# Substitutions in a nanobody against a halobacterial PIN domain-containing protein

Target, a PIN domain-containing protein from Halobacteria: MSRYTADGVAMARYLIDRLPPAVDELFERAEQGIDVIEAPTVTVSEAIWTTVNKKEIAGVTVDTTPNAVLRGLVNDGPVQIAPADEQDLAVAGSLIDHYTLHDALLIANHRVRGTEAVITKDEAFASEATVWR

Starting nanobody: QVQLQESGGGLVQAGGSLRLSCAASGIDFKKAALAWYRQTPGKQRERIAIISTQGSADYVDSVKGRFTISRDDAKNTMYLQMNSLIPEDTAVYYCNLIRAHKGVNLLFWGRGTQVTVSS

Predicted complex (target, then binder):
């Protein structure tokens, strides 16, 4: 059983069926209970914001509501929310000189929870194990 | 790849009729709601008719009684029968396919077909 931390782009891409094949397989394995996909509240919030407010994601026009997104990702979907605590904030504080606040919180959650990798399209996460293929 | 192709547009005299078709490929057509939009220069694209996966149709007031949307799921094709055409119906008509997926609606568009109604 492997555990992964998802960013908001990955979760938005999951909802619109636009994941690369290896990431799509990770989400399928999580749907089956074989692996675990976690996300901090900040990246779930980003996925909600993006899918509700952007009219187009990865070439697909999207129309949805915040509750529908949350239901599709969490309640009826494979994502488990991993809330940040004080330890997350301390780690994020050490990262804000190099990353945006949202990326610092994502990386901090990944490190504190000890997940195997961050599911992210972003190549700027040089010091983290990442998956986007 | 999802592709939508409209046909059947053209020039017609007021009071005349046209039938538009929209052929779809690359998607499970029977699981999608379908709509026709139209757009005149300088105005926003307007939805004029919609048909559900179960075949229930709805229309804007300006076309009720004159236009009929239908679907043939065996042929992956949607139609718009336009009767009693008036010059105000002159527009580019767009096919729209709406697929619900994991709590979001995915929207796909055709290229459009010109309808011109002369007085």

The site comprised target residues Tyr14 to Arg18, running from a helix into a loop, and the strand from Val60 to Asp63, with Thr64 just beyond. The nanobody's CDR3 loop lay along that strand, paired with it through backbone hydrogen bonds.

All structures and binding changes here were computed, not measured. Numbering is sequential along each chain, with no antibody scheme applied. Each round altered the best design so far, called the template. Substitutions always belong to the binder, and the residues they contact to the target.

## Round 1: Asn105Lys and Leu106Lys

Asn105 shared a backbone hydrogen bond with Asp63, and Leu106 rested against Ile16 and Val60. The predicted effect of changing both to lysine was weaker binding, so the template stayed. The variant could not be placed reliably. A charge between two nonpolar side chains is probably costly, though either substitution could have been responsible.

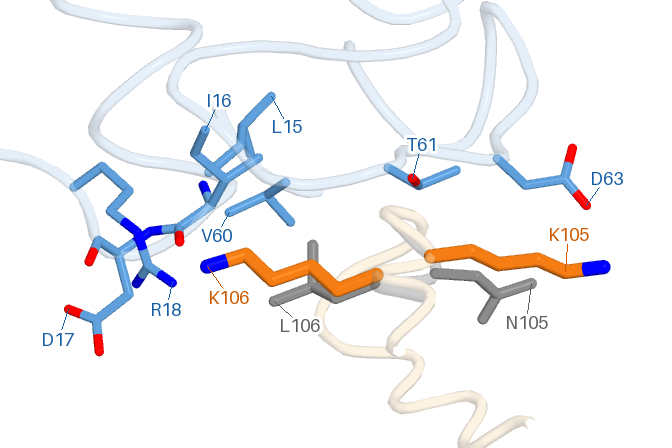
Asn105Lys and Leu106Lys laid onto the earlier pose near target Ile16, Val60 and Asp63, with old side chains gray, new ones orange and target residues blue. In every panel, a dashed line is a polar contact in that particular model; the description keeps to bonds found in a majority of the models.

## Round 2: Asn105Thr and Leu106Arg

The same residues, facing Asp63 and the Ile16–Val60 patch, became threonine and arginine. We expected this variant to bind more weakly than the template, and it was dropped. Its position was again uncertain. Threonine generally suits strands, making the charge at 106 the likelier culprit.

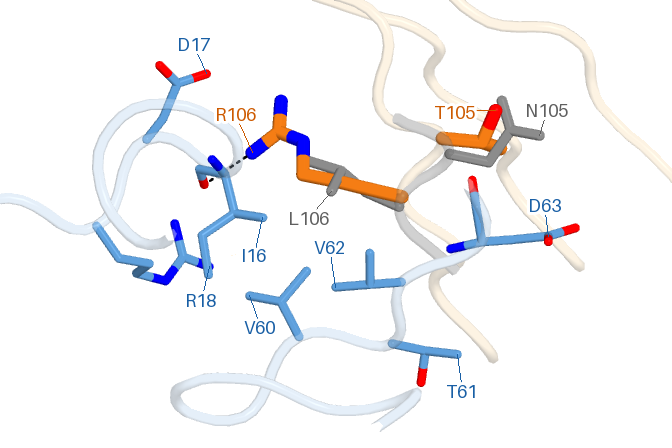
Asn105Thr and Leu106Arg with target Ile16, Val60 and Asp63.

## Round 3: Leu106Ser and Leu107Asp

Leu106 covered the nonpolar patch, while Leu107 lay against Thr61 and hydrogen-bonded to its backbone. These substitutions made a looser predicted binder, with no dependable pose, and were discarded. Serine offers little nonpolar surface, and aspartate, a poor strand former, may also have been repelled by Asp63.

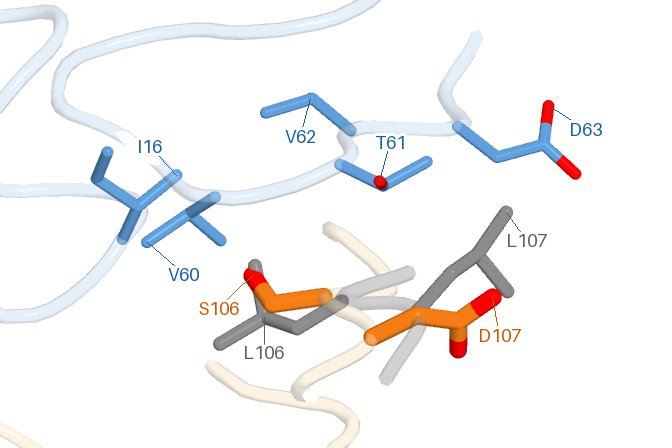
Leu106Ser and Leu107Asp with target Ile16, Val60, Thr61 and Asp63.

## Round 4: Lys102Met, Leu106Val and Leu107His

Lys102 leaned on Tyr14 and Leu15, and the two leucines met Ile16, Val60 and Thr61. The modelled effect was weaker binding, and none of the substitutions was kept. No clear arrangement emerged. The lost charge at 102 or the shorter reach at 106 might have mattered, but the effects could not be separated.

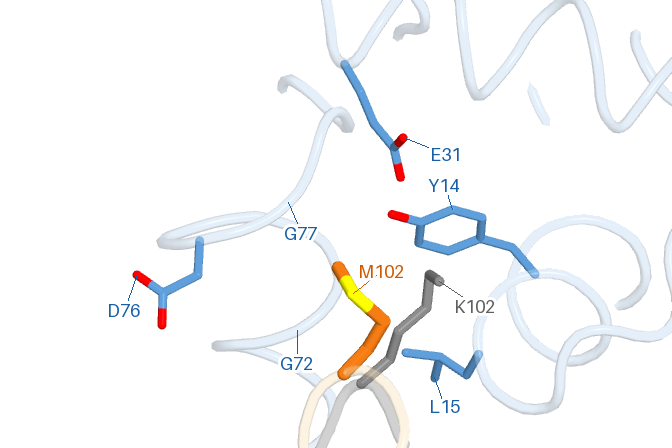
Lys102Met with target Tyr14, Leu15 and Glu31.

## Round 5: Leu107Asn

Leu107, the partner of Thr61, was changed alone. Binding was expected to be weaker than the template's, so leucine remained. The complex could not be modelled with confidence. Although asparagine has the same backbone groups, it favors strands less and may have covered Thr61 less well.

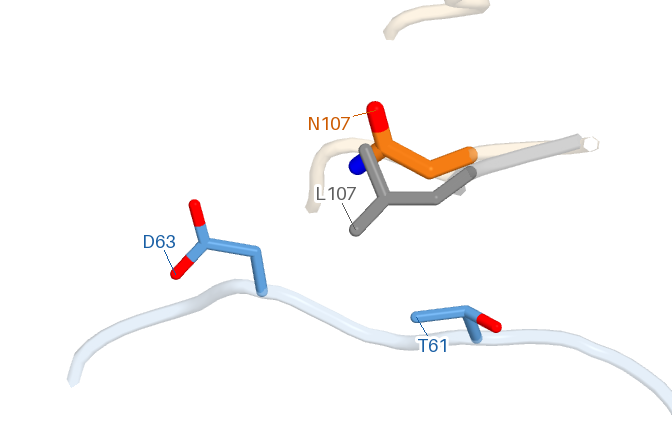
Leu107Asn with target Thr61 and Asp63.

## Round 6: Lys102Arg

Lys102 lay against Tyr14 and Leu15. Arginine made the nanobody a tighter predicted binder, and this variant became the template. Arg102 kept both contacts, hydrogen-bonded to the Tyr14 backbone and formed a salt bridge with Glu31, while binder His101 eased away from Asp17. The longer side chain and its broad guanidinium group probably reached partners that lysine could not engage together.

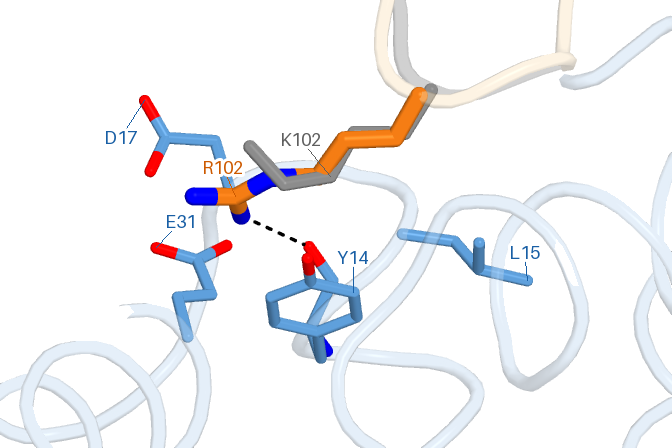
Lys102Arg with target Tyr14, Leu15 and Glu31.

## Round 7: Leu106Phe and Phe108Gly

Leu106 sat against Ile16 and Val60, whereas Phe108 only grazed Arg18 and Val60. The predicted effect was much weaker binding, and the pair was rejected. No trustworthy pose remained. A ring may have been too bulky at 106, or glycine may have made the end of the paired segment too flexible.

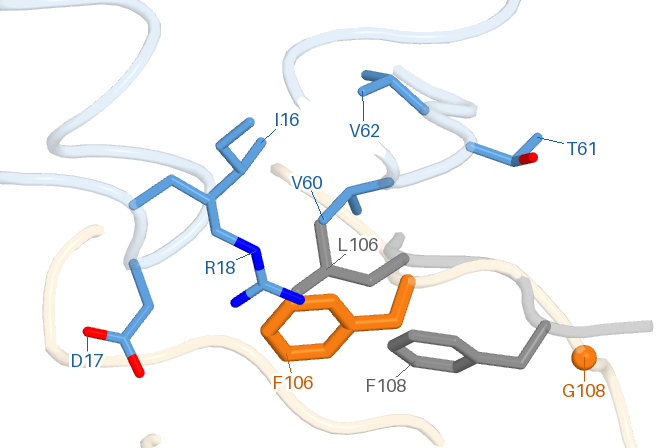
Leu106Phe and Phe108Gly with target Ile16, Arg18 and Val60.

## Round 8: Ala57Thr, Val104Leu and Leu107His

Ala57, in CDR2, had no consistent partner. Val104 touched Leu15, Val62 and Thr64, and Leu107 now reached Asp63 as well as Thr61. We expected weaker binding from this variant, and the template stood. Thr57 stayed out of contact, Leu104 kept valine's partners, and His107 held Thr61 but lost Asp63. These small differences did not explain the decline.

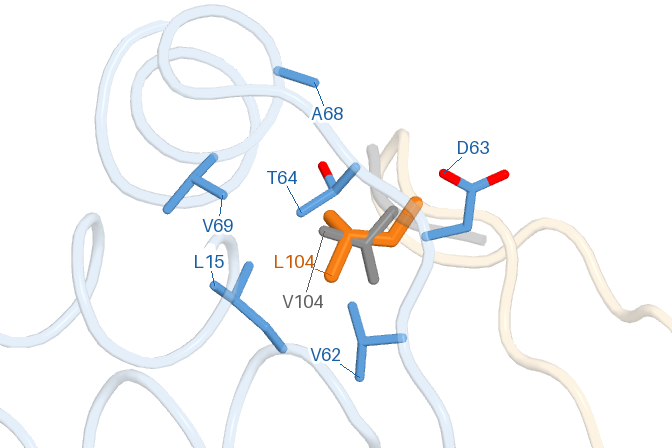
Val104Leu with target Leu15, Val62 and Thr64.

## Round 9: Asn105Val

Asn105 touched Asp63 and bonded to its backbone. Valine made the nanobody neither tighter nor looser in the prediction, and was not adopted here. Both contacts survived, suggesting that the asparagine amide was dispensable in this template.

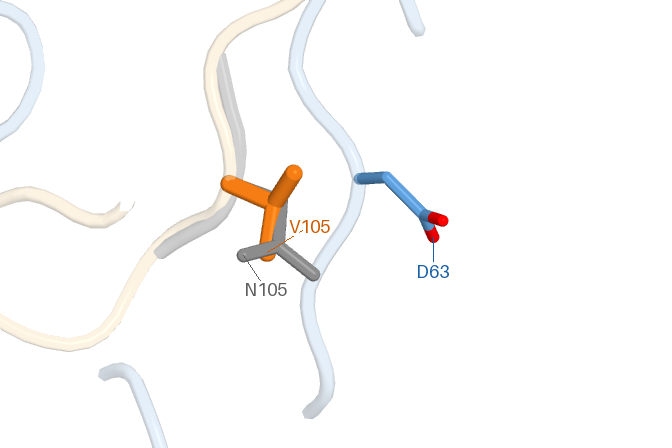
Asn105Val with target Asp63.

## Round 10: Lys31Ile, His101Phe and Leu107His

Lys31, in CDR1, made no lasting contact, His101 brushed Leu15 and Asp17, and Leu107 met Thr61 and Asp63. The modelled effect on binding was about neutral, so the template was unchanged. Ile31 found no partner, Phe101 settled against Leu15, Ile16 and Asp17, and His107 retained only Thr61. The added packing either mattered little or was offset.

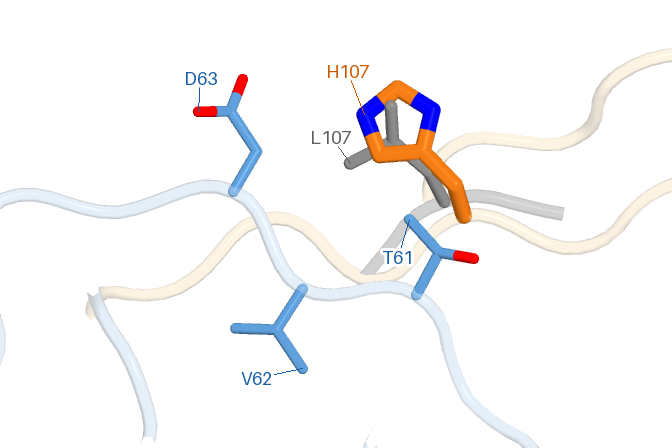
Leu107His with target Thr61, Val62 and Asp63.

## Round 11: Asn105Val, Leu107His and Phe108Asp

Asn105 and Leu107 paired with Asp63 and Thr61, while Phe108 skimmed Arg18 and Val60. This variant was expected to bind more strongly and became the template.

Both backbone bonds persisted, though packing against Asp63 was lost, and Asp108 formed a salt bridge with Arg18. Binder Leu106 gained Val62, and binder Arg99 bridged to Asp17 despite coming near the like-charged Arg18. The new charge pairs were a plausible source of the gain, but Phe108Asp was never tested alone.

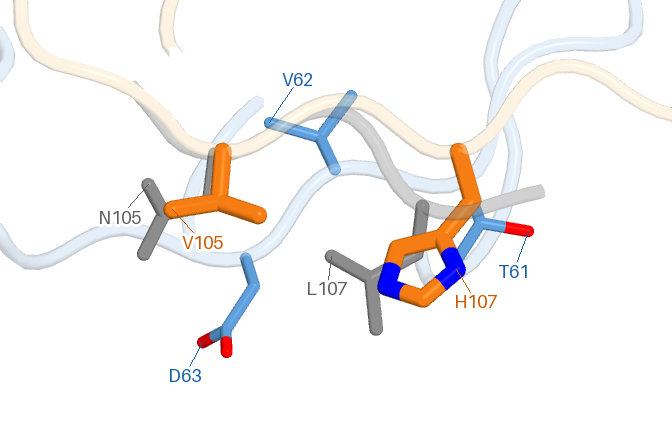
Asn105Val and Leu107His with target Thr61, Val62 and Asp63.

## Round 12: Gly103Ser and Leu106Arg

Gly103 lightly touched Thr64 and Ala68, and Leu106 nestled among Ile16, Val60 and Val62. These substitutions made a far looser predicted binder with no well-defined placement, and were dropped. Arginine again brought charge to a nonpolar patch, while serine may have crowded the loop.

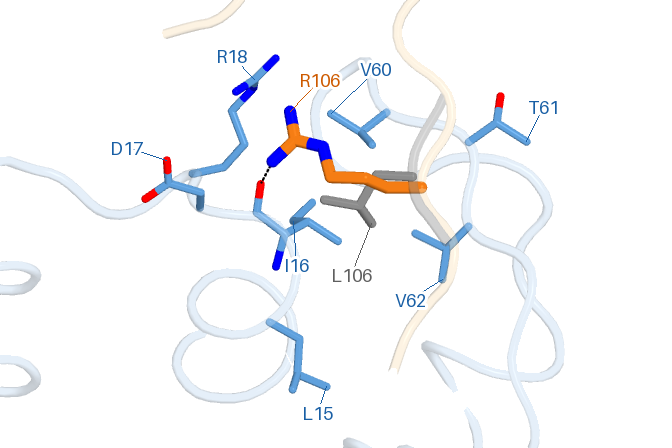
Leu106Arg with target Ile16, Val60 and Val62.

## Round 13: Gly103Pro, Val105Gly and His107Lys

Gly103 lay near Thr64 and Ala68, and Val105 and His107 made the backbone bonds to Asp63 and Thr61. The predicted effect was much weaker binding, so the template stayed. The pose became unreliable. Proline restricts the backbone and glycine loosens it, so either might have upset the pairing, and lysine's share was unknown.

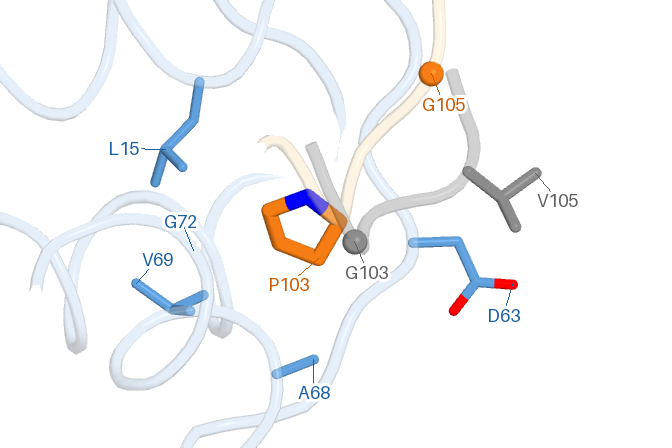
Gly103Pro and Val105Gly with target Asp63 and Ala68.

## Round 14: Val105His

Val105 engaged Asp63 only through the backbone. With histidine, we expected binding far weaker than the template's, and valine was retained. No convincing complex formed in the model. The earlier contacts did not explain so large a loss, but the side chain evidently mattered even at this backbone-bonded position.

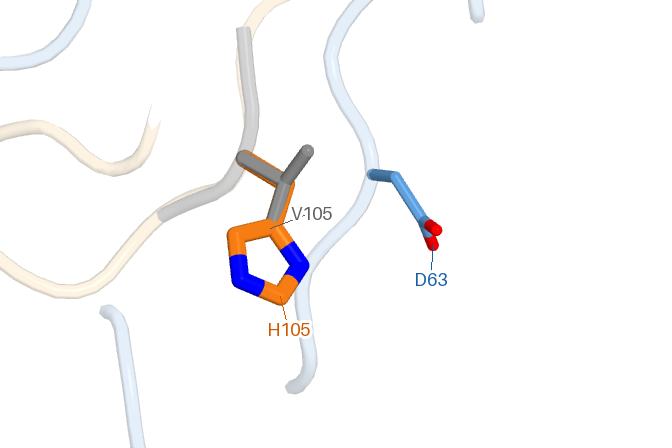
Val105His with target Asp63.

## Round 15: Val105Tyr and Asp108Asn

Val105 paired with Asp63, and Asp108 with Arg18. The substitutions made a looser predicted binder and were not kept. Tyr105 preserved the backbone bond and lay against Asp63, so bulk alone seemed not to explain histidine's effect. Asn108 lost Arg18, and binder Arg99 lost Asp17. Removing the charge plausibly undid both salt bridges, though tyrosine may have contributed.

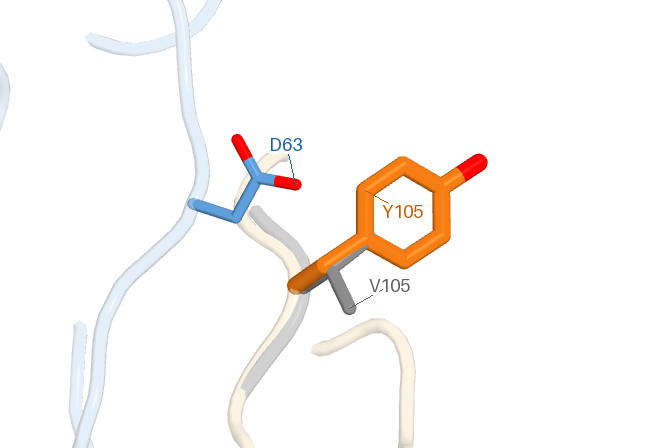
Val105Tyr with target Asp63.

## Round 16: Ser56Arg and Val104Ala

Ser56, in CDR2, had no regular partner, and Val104 by now rested only against Thr64. The modelled effect was stronger binding, and the variant became the template. Arg56 made no consistent contact, Ala104 just brushed Val62, Asp63 and Thr64, and binder Gly103 regained a backbone hydrogen bond to Thr64. A smaller side chain may have let the loop settle closer, although an indirect effect of Arg56 could not be excluded.

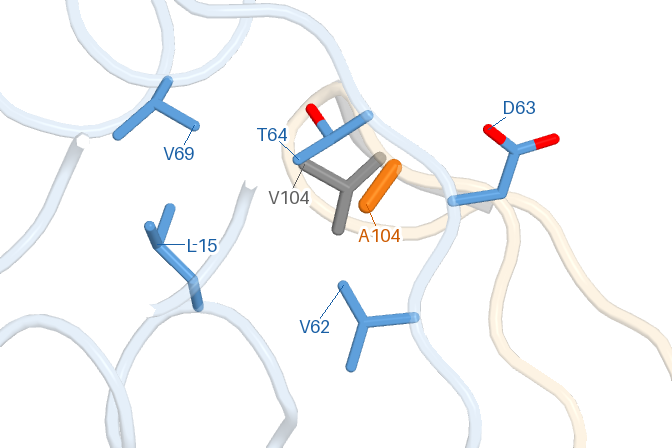
Val104Ala with target Val62, Asp63 and Thr64.

## Round 17: Ala100Asn and Val105Asn

Ala100 lacked a stable partner, and Val105 bonded to the Asp63 backbone. Binding was expected to be weaker than the template's, and both substitutions were discarded. Asn100 found no partner and Asn105 kept the bond, leaving the decline unexplained. Asparagine and valine had been equivalent at 105 earlier, so position 100 or the altered surroundings may have mattered.

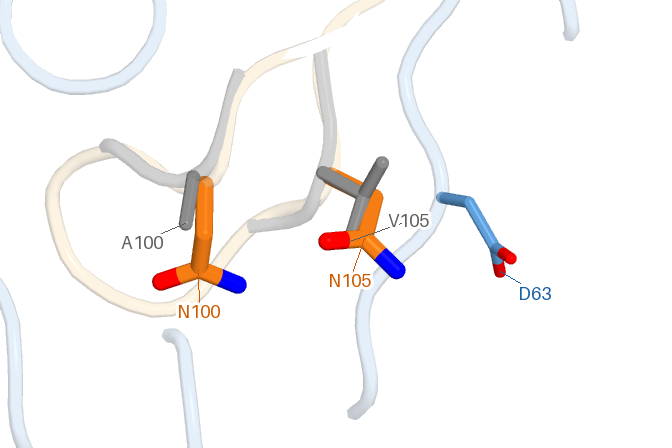
Ala100Asn and Val105Asn with target Asp63.

## Round 18: Leu106Ile

Leu106 contacted Ile16, Val60 and Val62. Isoleucine made a looser predicted binder, so leucine stayed. Ile106 kept Ile16 and Val60 but lost Val62. Because these residues are isomers, the difference probably lay in shape, with branching nearer the backbone filling the patch less well.

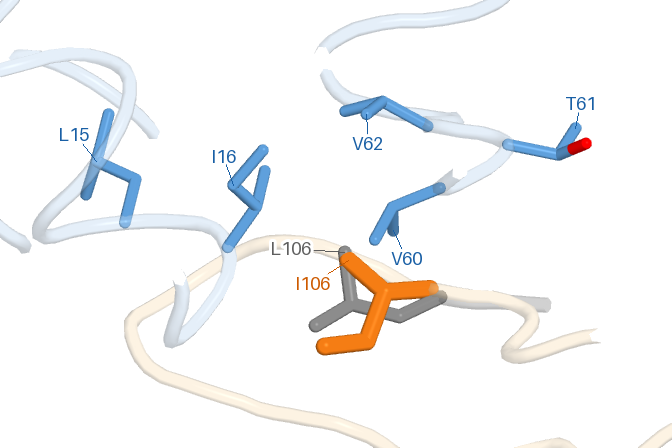
Leu106Ile with target Ile16, Val60 and Val62.

## The final design

The best design overall came from round 16: QVQLQESGGGLVQAGGSLRLSCAASGIDFKKAALAWYRQTPGKQRERIAIISTQGRADYVDSVKGRFTISRDDAKNTMYLQMNSLIPEDTAVYYCNLIRAHRGAVLHDWGRGTQVTVSS

It carried Ser56Arg, Lys102Arg, Val104Ala, Asn105Val, Leu107His and Phe108Asp. Its predicted binding was far stronger than the starting nanobody's, with moderate confidence in the modelled interface. From the binder's framework, Gln1 also touched Arg18 and Trp109 hydrogen-bonded to Thr61.

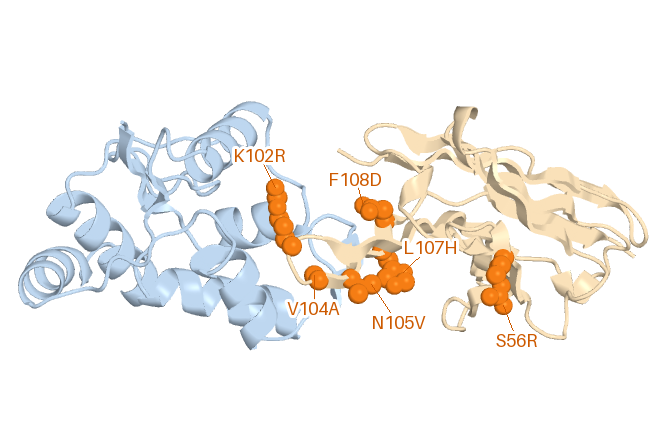
The final complex, with the target pale blue, the binder pale orange and side chains that differ from the start as orange spheres.

## What this target wants from a binder

The predictions favored a CDR3 paired along the target strand, with backbone bonds from binder positions 103, 105 and 107 to Thr64, Asp63 and Thr61. At its center, they favored leucine at 106 against Ile16, Val60 and Val62. Every variant that replaced this leucine fared worse, although only isoleucine was tested alone.

On either side, they favored complementary charges. Arginine at 102, reaching target Tyr14 and Glu31, had the clearest support. Aspartate at 108 facing Arg18, accompanied by binder Arg99 facing Asp17, was supported only by combined substitutions, as was a small side chain at 104.

Valine or, in earlier templates, asparagine suited 105, and leucine or histidine suited 107. The predictions argued against histidine at 105 and asparagine at 107 and, less directly, against charge at 106, replacing Gly103, or introducing glycine along the paired segment.